# Antibody swaps against a viral DUF559 domain-containing protein

Target sequence: MAAKLSNVGQALQLLGFSYVTEHKFHPVRHWRFDYALPQLGIAIEYEGLYSKKSRHTSIKGFREDCRKYNEAALLGWVVIRVTNDMLKSGEVLDYLKKIQNVE

Starting VH and VL, each numbered sequentially: VH: EVQLVESGGGLVQPGGSLRLSCVASGFTVGRYIMNWVRQAPGKGLEWLSYIMFGSDWAYYADSVKGRFTISRDNAKNSMYLQMNSLRAEDTAVYYCVRTPSLTRLLRPPNGSASWGQGTLVTVSS VL: DIVMTQSPLSLPVTPGEPASISCRSSQSLLQGDNNMLDWYLQKPGQSPQLLIYLASKRASGVPDRFSGSGSGTDFTLKISRVEAEDVGVYYCMQNTLTSTFGQGTRLEIK

Computed backbone of the complex, before any changes:
């Protein structure tokens, strides 16, 4: 039975993952992950809409995201980034199914 | 050599408070998930809480949620358990524990876990 | 919290014989392909020590007579030939999000 996915949490539930939302991960910065699997050290970020026409603010937002993800990686998190298109198409399930095959 | 040393146990009356300390050596406490586990006299093990690597984000067993708070001081390479509203059933030996990490950057040697020797807390009138 | 149920709770064994301990969880412990279950041994007068992690992987320094198996909700720890130093209380522990220990199985030499 194919499930309709409104968010990443539904995909995680469908695949049997225990997860939390809005998980803080950094000792100094106030960064949070949209979804986290704490005992596995895996995070899932839903990439919202960024205006490509937004000038200064969009560029600053992109740079801050890069810093966030770099620091997450250096702390030991595996971060999976999911766009709306990946959610609508069900592509998100393909990535989540591969979590245990990362070598 | 990895070592964990608990301290701060003692006798306290019901409704009282106590703060346990765990001093770590041989590794950096902030890079690992760290746990508190207790064992009542003659009884089994009960997990209480863990604190995440990198941040102060923490999880608690239902039995202690709202009463106990786990914390960490990276400068002192130490972990703490603040215990409030203590009850007789909180009487136990309390252990600090480093469990294996599954992250690829913070994985300790395969299959290692470290336990302290424990500190006794007695809650009695 | 997830409930962990061990059986038997008491296990007298003759030295040299095999032993088997069962652990059952109230919910699946599979997180993708990882079974989030550990086994610990607490020898008399000692702090617990890790034997098995991820249901089947032996911890560092643990003899190969110890093995873990199972998936989902049903798990087994086996000792192929029990030795005198194996006496103690064995615990399974789930660690999917929070953690929960089983009640323990006391292994004794009869």
């Amino acid at each position: 039975m194919a499930a309709k996915l409104s968010n990443v949490g539904q995909a995680l539930q469908l695949l049997g993952f225990s997860y939390v939302t809005e998980h803080k991960f950094h000792p100094v910065r106030h960064w949070r992950f949209d979804y986290a699997l704490p005992q596995l050290g895996i995070a899932i970020e839903y990439e919202g809409l960024y205006s490509k026409k937004s000038r200064h603010t969009s560029i600053k937002g992109f740079r801050e995201d890069c810093r966030k993800y770099n620091e997450a990686a250096l702390l030991g998190w595996v971060v999976i980034r999911v766009t709306n298109d990946m959610l609508k198409s069900g592509e998100v399930l393909d990535y989540l199914k591969k979590i245990q095959n990362v070598e | 050599e990895v070592q964990l040393v608990e301290s701060g146990g003692g006798l306290v009356q019901p409704g009282g408070s106590l703060r346990l300390s765990c001093v770590a050596s041989g590794f950096t406490v902030g890079r690992y998930i760290m746990n508190w586990v207790r064992q009542a006299p003659g009884k089994g093990l009960e997990w209480l809480s863990y604190i995440m690597f990198g941040s102060d984000w923490a999880y608690y067993a239902d039995s202690v949620k709202g009463r106990f708070t786990i914390s960490r001081d990276n400068a002192k390479n130490s972990m703490y358990l603040q215990m409030n509203s203590l009850r007789a059933e909180d009487t136990a030996v309390y252990y600090c524990v480093r469990t294996p990490s599954l992250t690829r950057l913070l994985r300790p040697p395969n299959g290692s876990a470290s336990w302290g020797q424990g500190t006794l807390v007695t809650v009695s009138s | 919290d997830i409930v962990m149920t061990q059986s038997p709770l008491s296990l007298p064994v003759t030295p040299g014989e095999p032993a088997s301990i069962s652990c059952r969880s109230s919910q699946s412990l599979l997180q993708g392909d990882n079974n989030m279950l550990d086994w610990y041994l607490q020898k008399p007068g000692q702090s617990p020590q890790l034997l098995i992690y991820l249901a089947s992987k032996r911890a560092s320094g643990v003899p190969d007579r110890f093995s873990g198996s199972g998936s989902g909700t049903d798990f087994t720890l086996k000792i192929s030939r029990v030795e005198a130093e194996d006496v103690g209380v064995y615990y399974c522990m789930q660690n999917t999000l929070t953690s929960t220990f089983g009640q323990g199985t006391r292994l004794e030499i009869k």

All structures and binding outcomes here were computed from models, and none was measured.

## VH Y to W at position 50, F to Y at 53, R to T at 104

This design was a poorer predicted binder than the start. In CDR-H2, the bulkier W50 traded target Q39 for P38, while Y53 kept target W77 but lost L75, perhaps because a hydroxyl suited that nonpolar patch poorly. In CDR-H3, the short T104 only grazed target V102, against which arginine had rested.

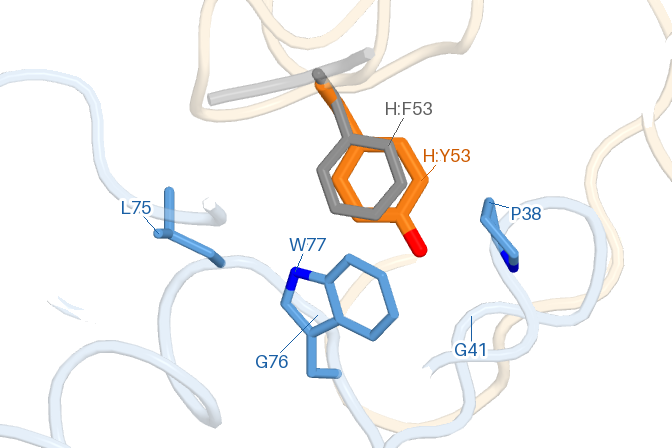
VH F to Y at position 53 near target L75 and W77, with the old side chain gray, the new orange and the target blue. Dashes in these pictures mark polar contacts in a single prediction; the text counts only contacts that most of the models share.

## VH M to Q at position 52, S to Y at 55; VL N to Q at 95

Predicted binding was reduced, and the antibody shifted. VH Q52 kept target P38 and W77 but lost H23. VH S55 had hydrogen-bonded to the target's K24 backbone and touched F25, whereas the much larger tyrosine lay against P27. VL 95 still only brushed target Q39.

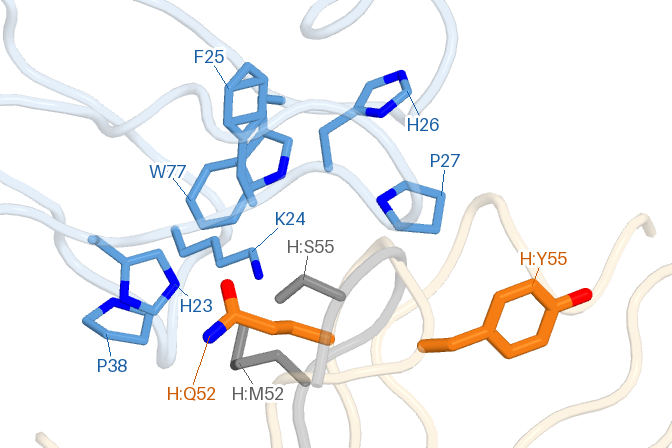
VH M to Q at position 52 and S to Y at 55 near target H23, K24, P27 and W77.

## VH F to Y at position 53; VL L to Q at 97, S to D at 99

These swaps were predicted to destabilize the complex severely, leaving no reliable placement. VL L97 in CDR-L3 had covered target V20 and P38, and VH F53 had covered L75 and W77. Added polarity at both hydrophobic patches was a plausible cause.

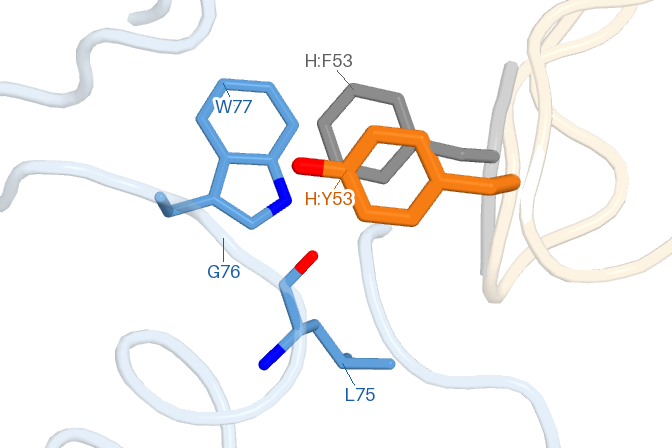
VH F to Y at position 53, overlaid on the parent's pose, near target L75 and W77.

## VH M to Y at position 52; VL A to G at 55

The pair was expected to hurt greatly, and its binding geometry was uncertain. Flexible VH M52 had fitted among target H23, P38 and W77, where a rigid phenol may have been awkward. VL A55 had made no lasting contact.

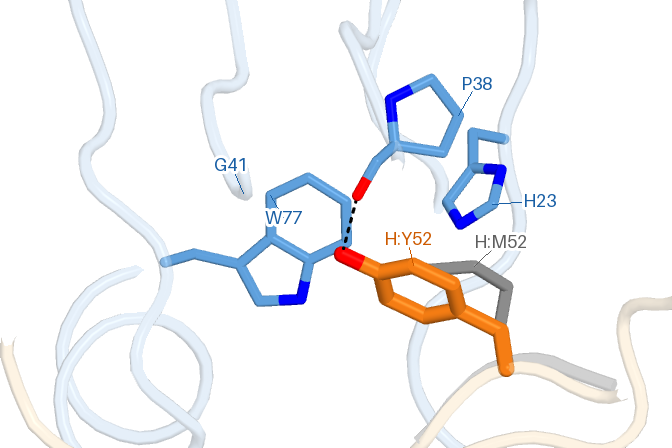
VH M to Y at position 52 near target H23, P38 and W77.

## VH Y to G at position 50; VL G to K at 32, N to Y at 34

Predicted binding fell sharply, and no dependable arrangement emerged. Glycine removed the VH ring that had met target Q39. The CDR-L1 swaps added bulk near target F17 and Q100, possibly crowding them.

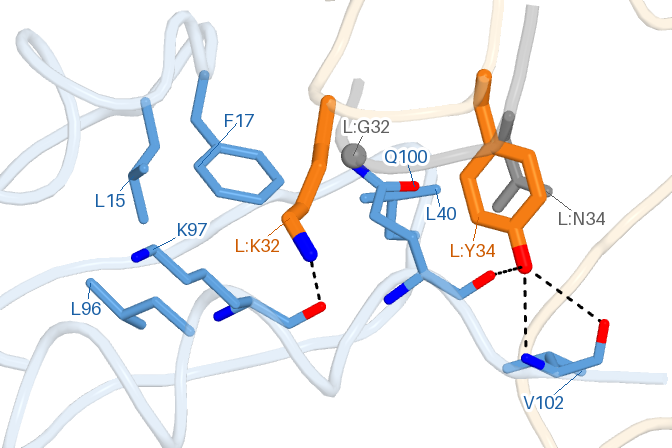
VL G to K at position 32 and N to Y at 34 near target F17 and Q100.

## VH Y to N at position 50, F to Y at 53, R to M at 104

This was a far poorer predicted binder, which could not be positioned with confidence. The replaced residues had touched target Q39, L75, W77 and V102. VH Y53 had now appeared in three unfavorable designs, though never alone.

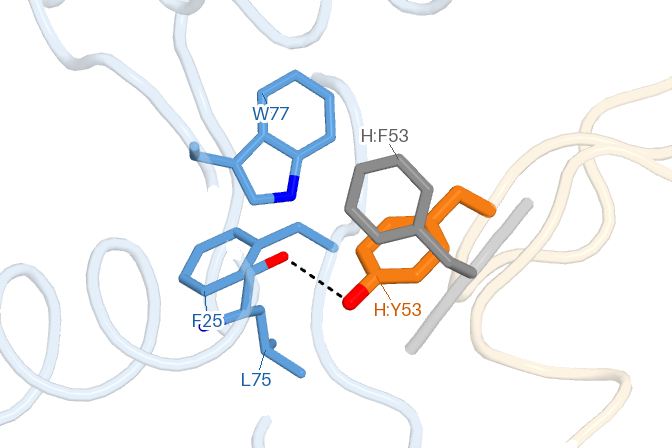
VH F to Y at position 53 near target F25, L75 and W77.

## VH W to Y at position 57, P to K at 109; VL N to R at 95

Predicted binding improved, and this design became the parent sequence. VL N95 had scarcely reached target Q39, but the longer arginine lay against it and formed a hydrogen bond, a likely contribution. VH Y57 preserved tryptophan's contacts with target H23 and K24, while position 109 stayed off the interface. VL D33 also gained a backbone hydrogen bond to target I99.

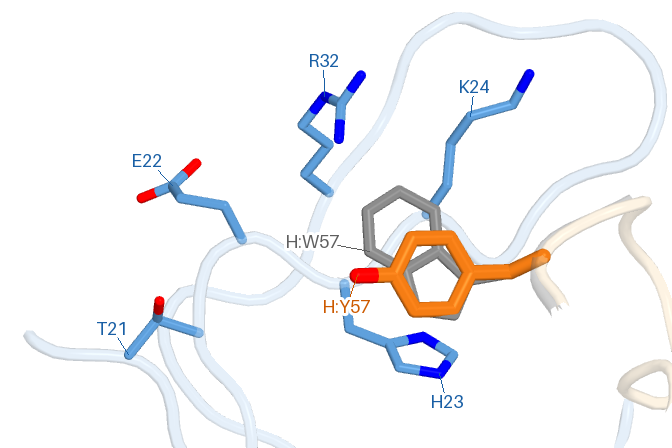
VH W to Y at position 57 near target H23 and K24.

## VH Y to D at position 57, L to W at 102; VL L to F at 30

Against the new parent sequence, predicted binding was greatly reduced. VH D57 hydrogen-bonded to target H23 and the K24 backbone, but nearby VH Y59 lost its own H23 bond and its P38 contact. New hydrogen bonds therefore did not guarantee a gain. Like the leucines they replaced, VH W102 met target L40 and VL F30 skimmed G16.

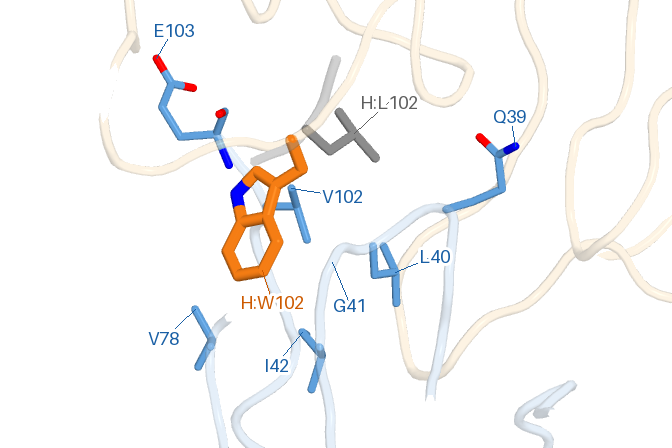
VH L to W at position 102 near target L40 and V102.

## VH I to L at position 33, M to F at 52, Y to E at 57

The combination was expected to hurt. VH L33 and E57 kept their predecessors' contacts with target Q39, H23 and K24, but F52 lost W77. VH Y50 and Y59 parted from target Q39 and P38, respectively, suggesting looser CDR-H2 packing.

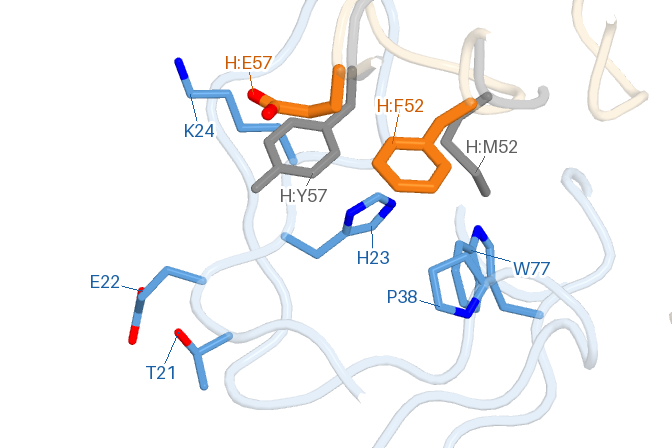
VH M to F at position 52 and Y to E at 57 near target H23, K24, P38 and W77.

## VH I to V at position 33, Y to N at 50; VL L to K at 97

The complex was predicted to be strongly destabilized, with no trustworthy orientation. Both VH swaps shrank side chains that had flanked target Q39, and VL K97 introduced charge where leucine had met nonpolar V20 and P38.

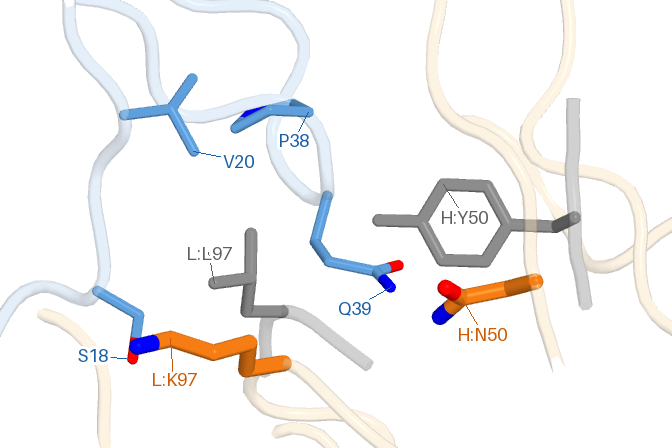
VL L to K at position 97 and VH Y to N at 50 near target V20, P38 and Q39.

## VH M to D at position 52, P to V at 100; VL D to S at 33

Predicted binding was essentially unchanged, and the parent sequence was retained. VH D52 exchanged methionine's packing for a hydrogen bond to target H23, perhaps an even trade. VL S33 lost target Q100 but kept the I99 bond, which used only backbone atoms. VH 100 remained out of contact.

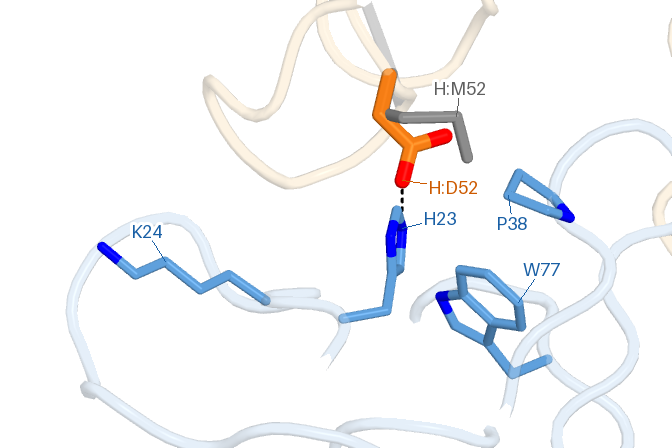
VH M to D at position 52 near target H23, P38 and W77.

## VH I to T at position 33; VL R to H at 95

A much poorer predicted binder resulted, without a credible docking position. Both original residues had engaged target Q39. Threonine offered less nonpolar surface, and histidine probably lacked arginine's reach.

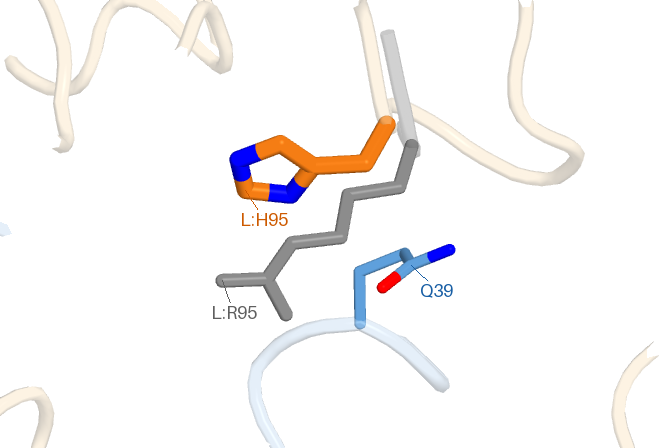
VL R to H at position 95 near target Q39.

## VH Y to A at position 50, M to V at 52; VL T to S at 96

These swaps were predicted to destabilize the complex. VH A50 no longer reached target Q39, and V52 kept P38 but lost H23 and W77, consistent with an underfilled interface. VH Y59 also lost its target contacts. VL 96 remained marginal beside target S18 and Q39.

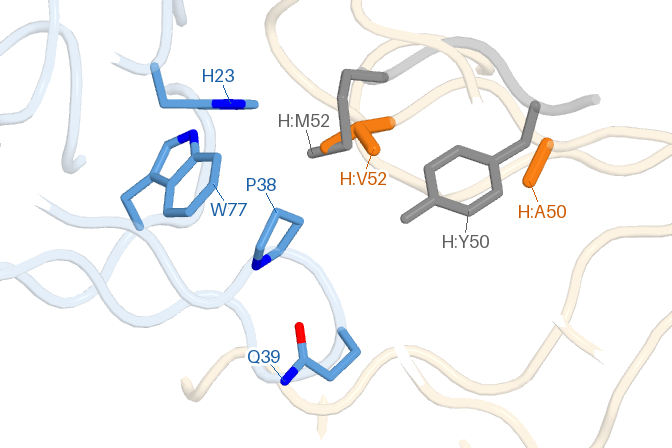
VH M to V at position 52 and Y to A at 50 near target H23, P38, Q39 and W77.

## VH V to F at position 29; VL S to N at 99

The pair was expected to help and was carried into the parent sequence. VL S99 had lacked a stable contact, whereas the longer asparagine hydrogen-bonded to target Q39, amide to amide. VH 29 touched nothing on the target, though an indirect effect remained possible. VH F53 spread onto target G41 and G76, and VH R104 bonded to the I99 backbone.

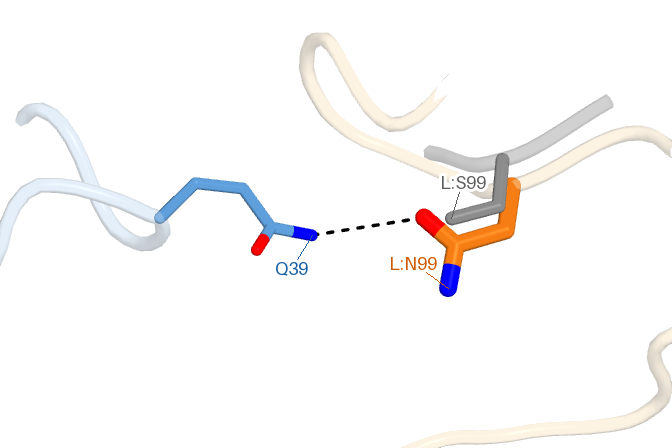
VL S to N at position 99 near target Q39.

## VH T to L at position 99, P to V at 100, P to G at 108

Predicted binding stayed about level, so the swaps were not kept. None of these CDR-H3 positions contacted the target before or after. Elsewhere, VL T96 gained a backbone bond to target Q39, while VH F53 lost G41 and G76.

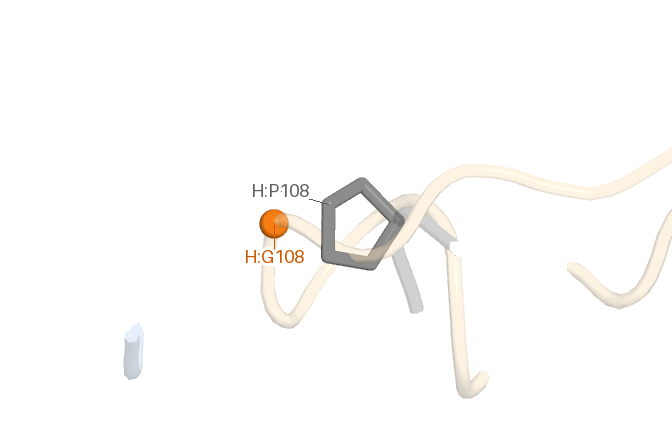
VH P to G at position 108, with no target residue close enough to draw.

## VH T to L at position 99, P to V at 100; VL A to G at 55

This design was a better predicted binder and became the parent sequence. None of the swapped positions touched the target, so direct contacts did not explain the gain. VH I33 regained target Q39 and VH T103 met L40, hinting at loop adjustment. Comparison with the preceding design suggested that VL G55, or keeping VH P108, mattered.

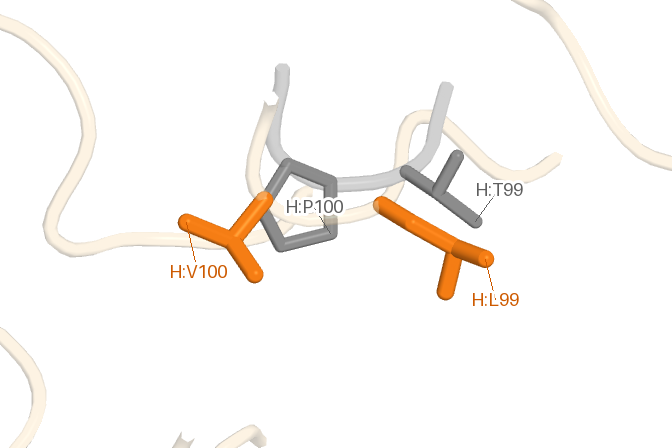
VH T to L at position 99 and P to V at 100, with no target residue close enough to draw.

## VH Y to Q at position 59, L to S at 102, R to N at 107

Predicted binding was reduced. Q59 lost tyrosine's packing on target V20 and P38 and its H23 hydrogen bond. Small, polar S102 hardly reached target L40, and N107 lost arginine's hold on V102 and the Q100 backbone.

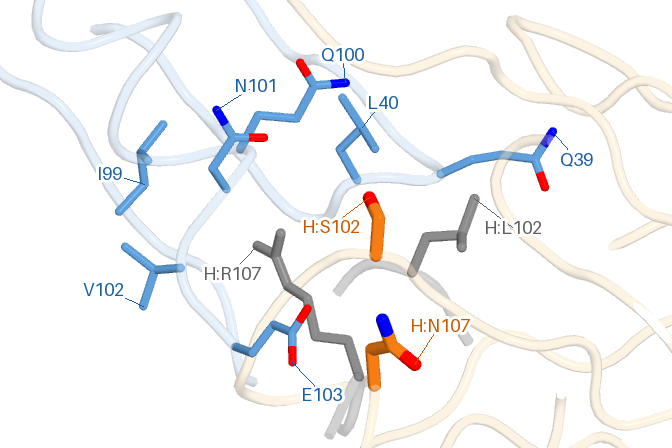
VH R to N at position 107 and L to S at 102 near target L40, Q100 and V102.

## What the predictions favored

The best design, a far better predicted binder than the start with a confidently modelled interface, carried VH F29, Y57, L99, V100 and K109 and VL G55, R95 and N99.

Its sequence: VH: EVQLVESGGGLVQPGGSLRLSCVASGFTFGRYIMNWVRQAPGKGLEWLSYIMFGSDYAYYADSVKGRFTISRDNAKNSMYLQMNSLRAEDTAVYYCVRLVSLTRLLRPKNGSASWGQGTLVTVSS VL: DIVMTQSPLSLPVTPGEPASISCRSSQSLLQGDNNMLDWYLQKPGQSPQLLIYLGSKRASGVPDRFSGSGSGTDFTLKISRVEAEDVGVYYCMQRTLTNTFGQGTRLEIK

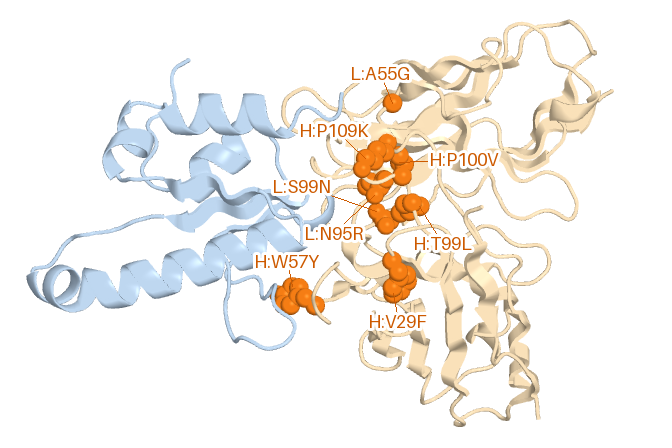
The final complex, target pale blue and binder pale orange, with side chains differing from the start as orange spheres.

The predictions favored surrounding target Q39 with packing from VH I33 and Y50 and hydrogen bonds from polar side chains long enough to reach it, VL R95 and N99. Nonpolar target patches suited hydrophobic partners: VH F53 at L75 and W77, VH M52 at P38 and W77, VH L102 at L40, and VL L97 at V20 and P38. VH Y57 and Y59 supplied rings around target H23. VH R104 and R107 bonded to the backbone near the target's C terminus, while VL Q31 bonded to the S18 backbone and VL K57 formed a salt bridge with E103.

Because swaps came in groups, the cautions were inferences. The predictions disfavored replacing VH Y50, adding a hydroxyl at VH 53, placing rings at VH 52 or acids at VH 57, making VL 97 polar, and shortening the interface arginines.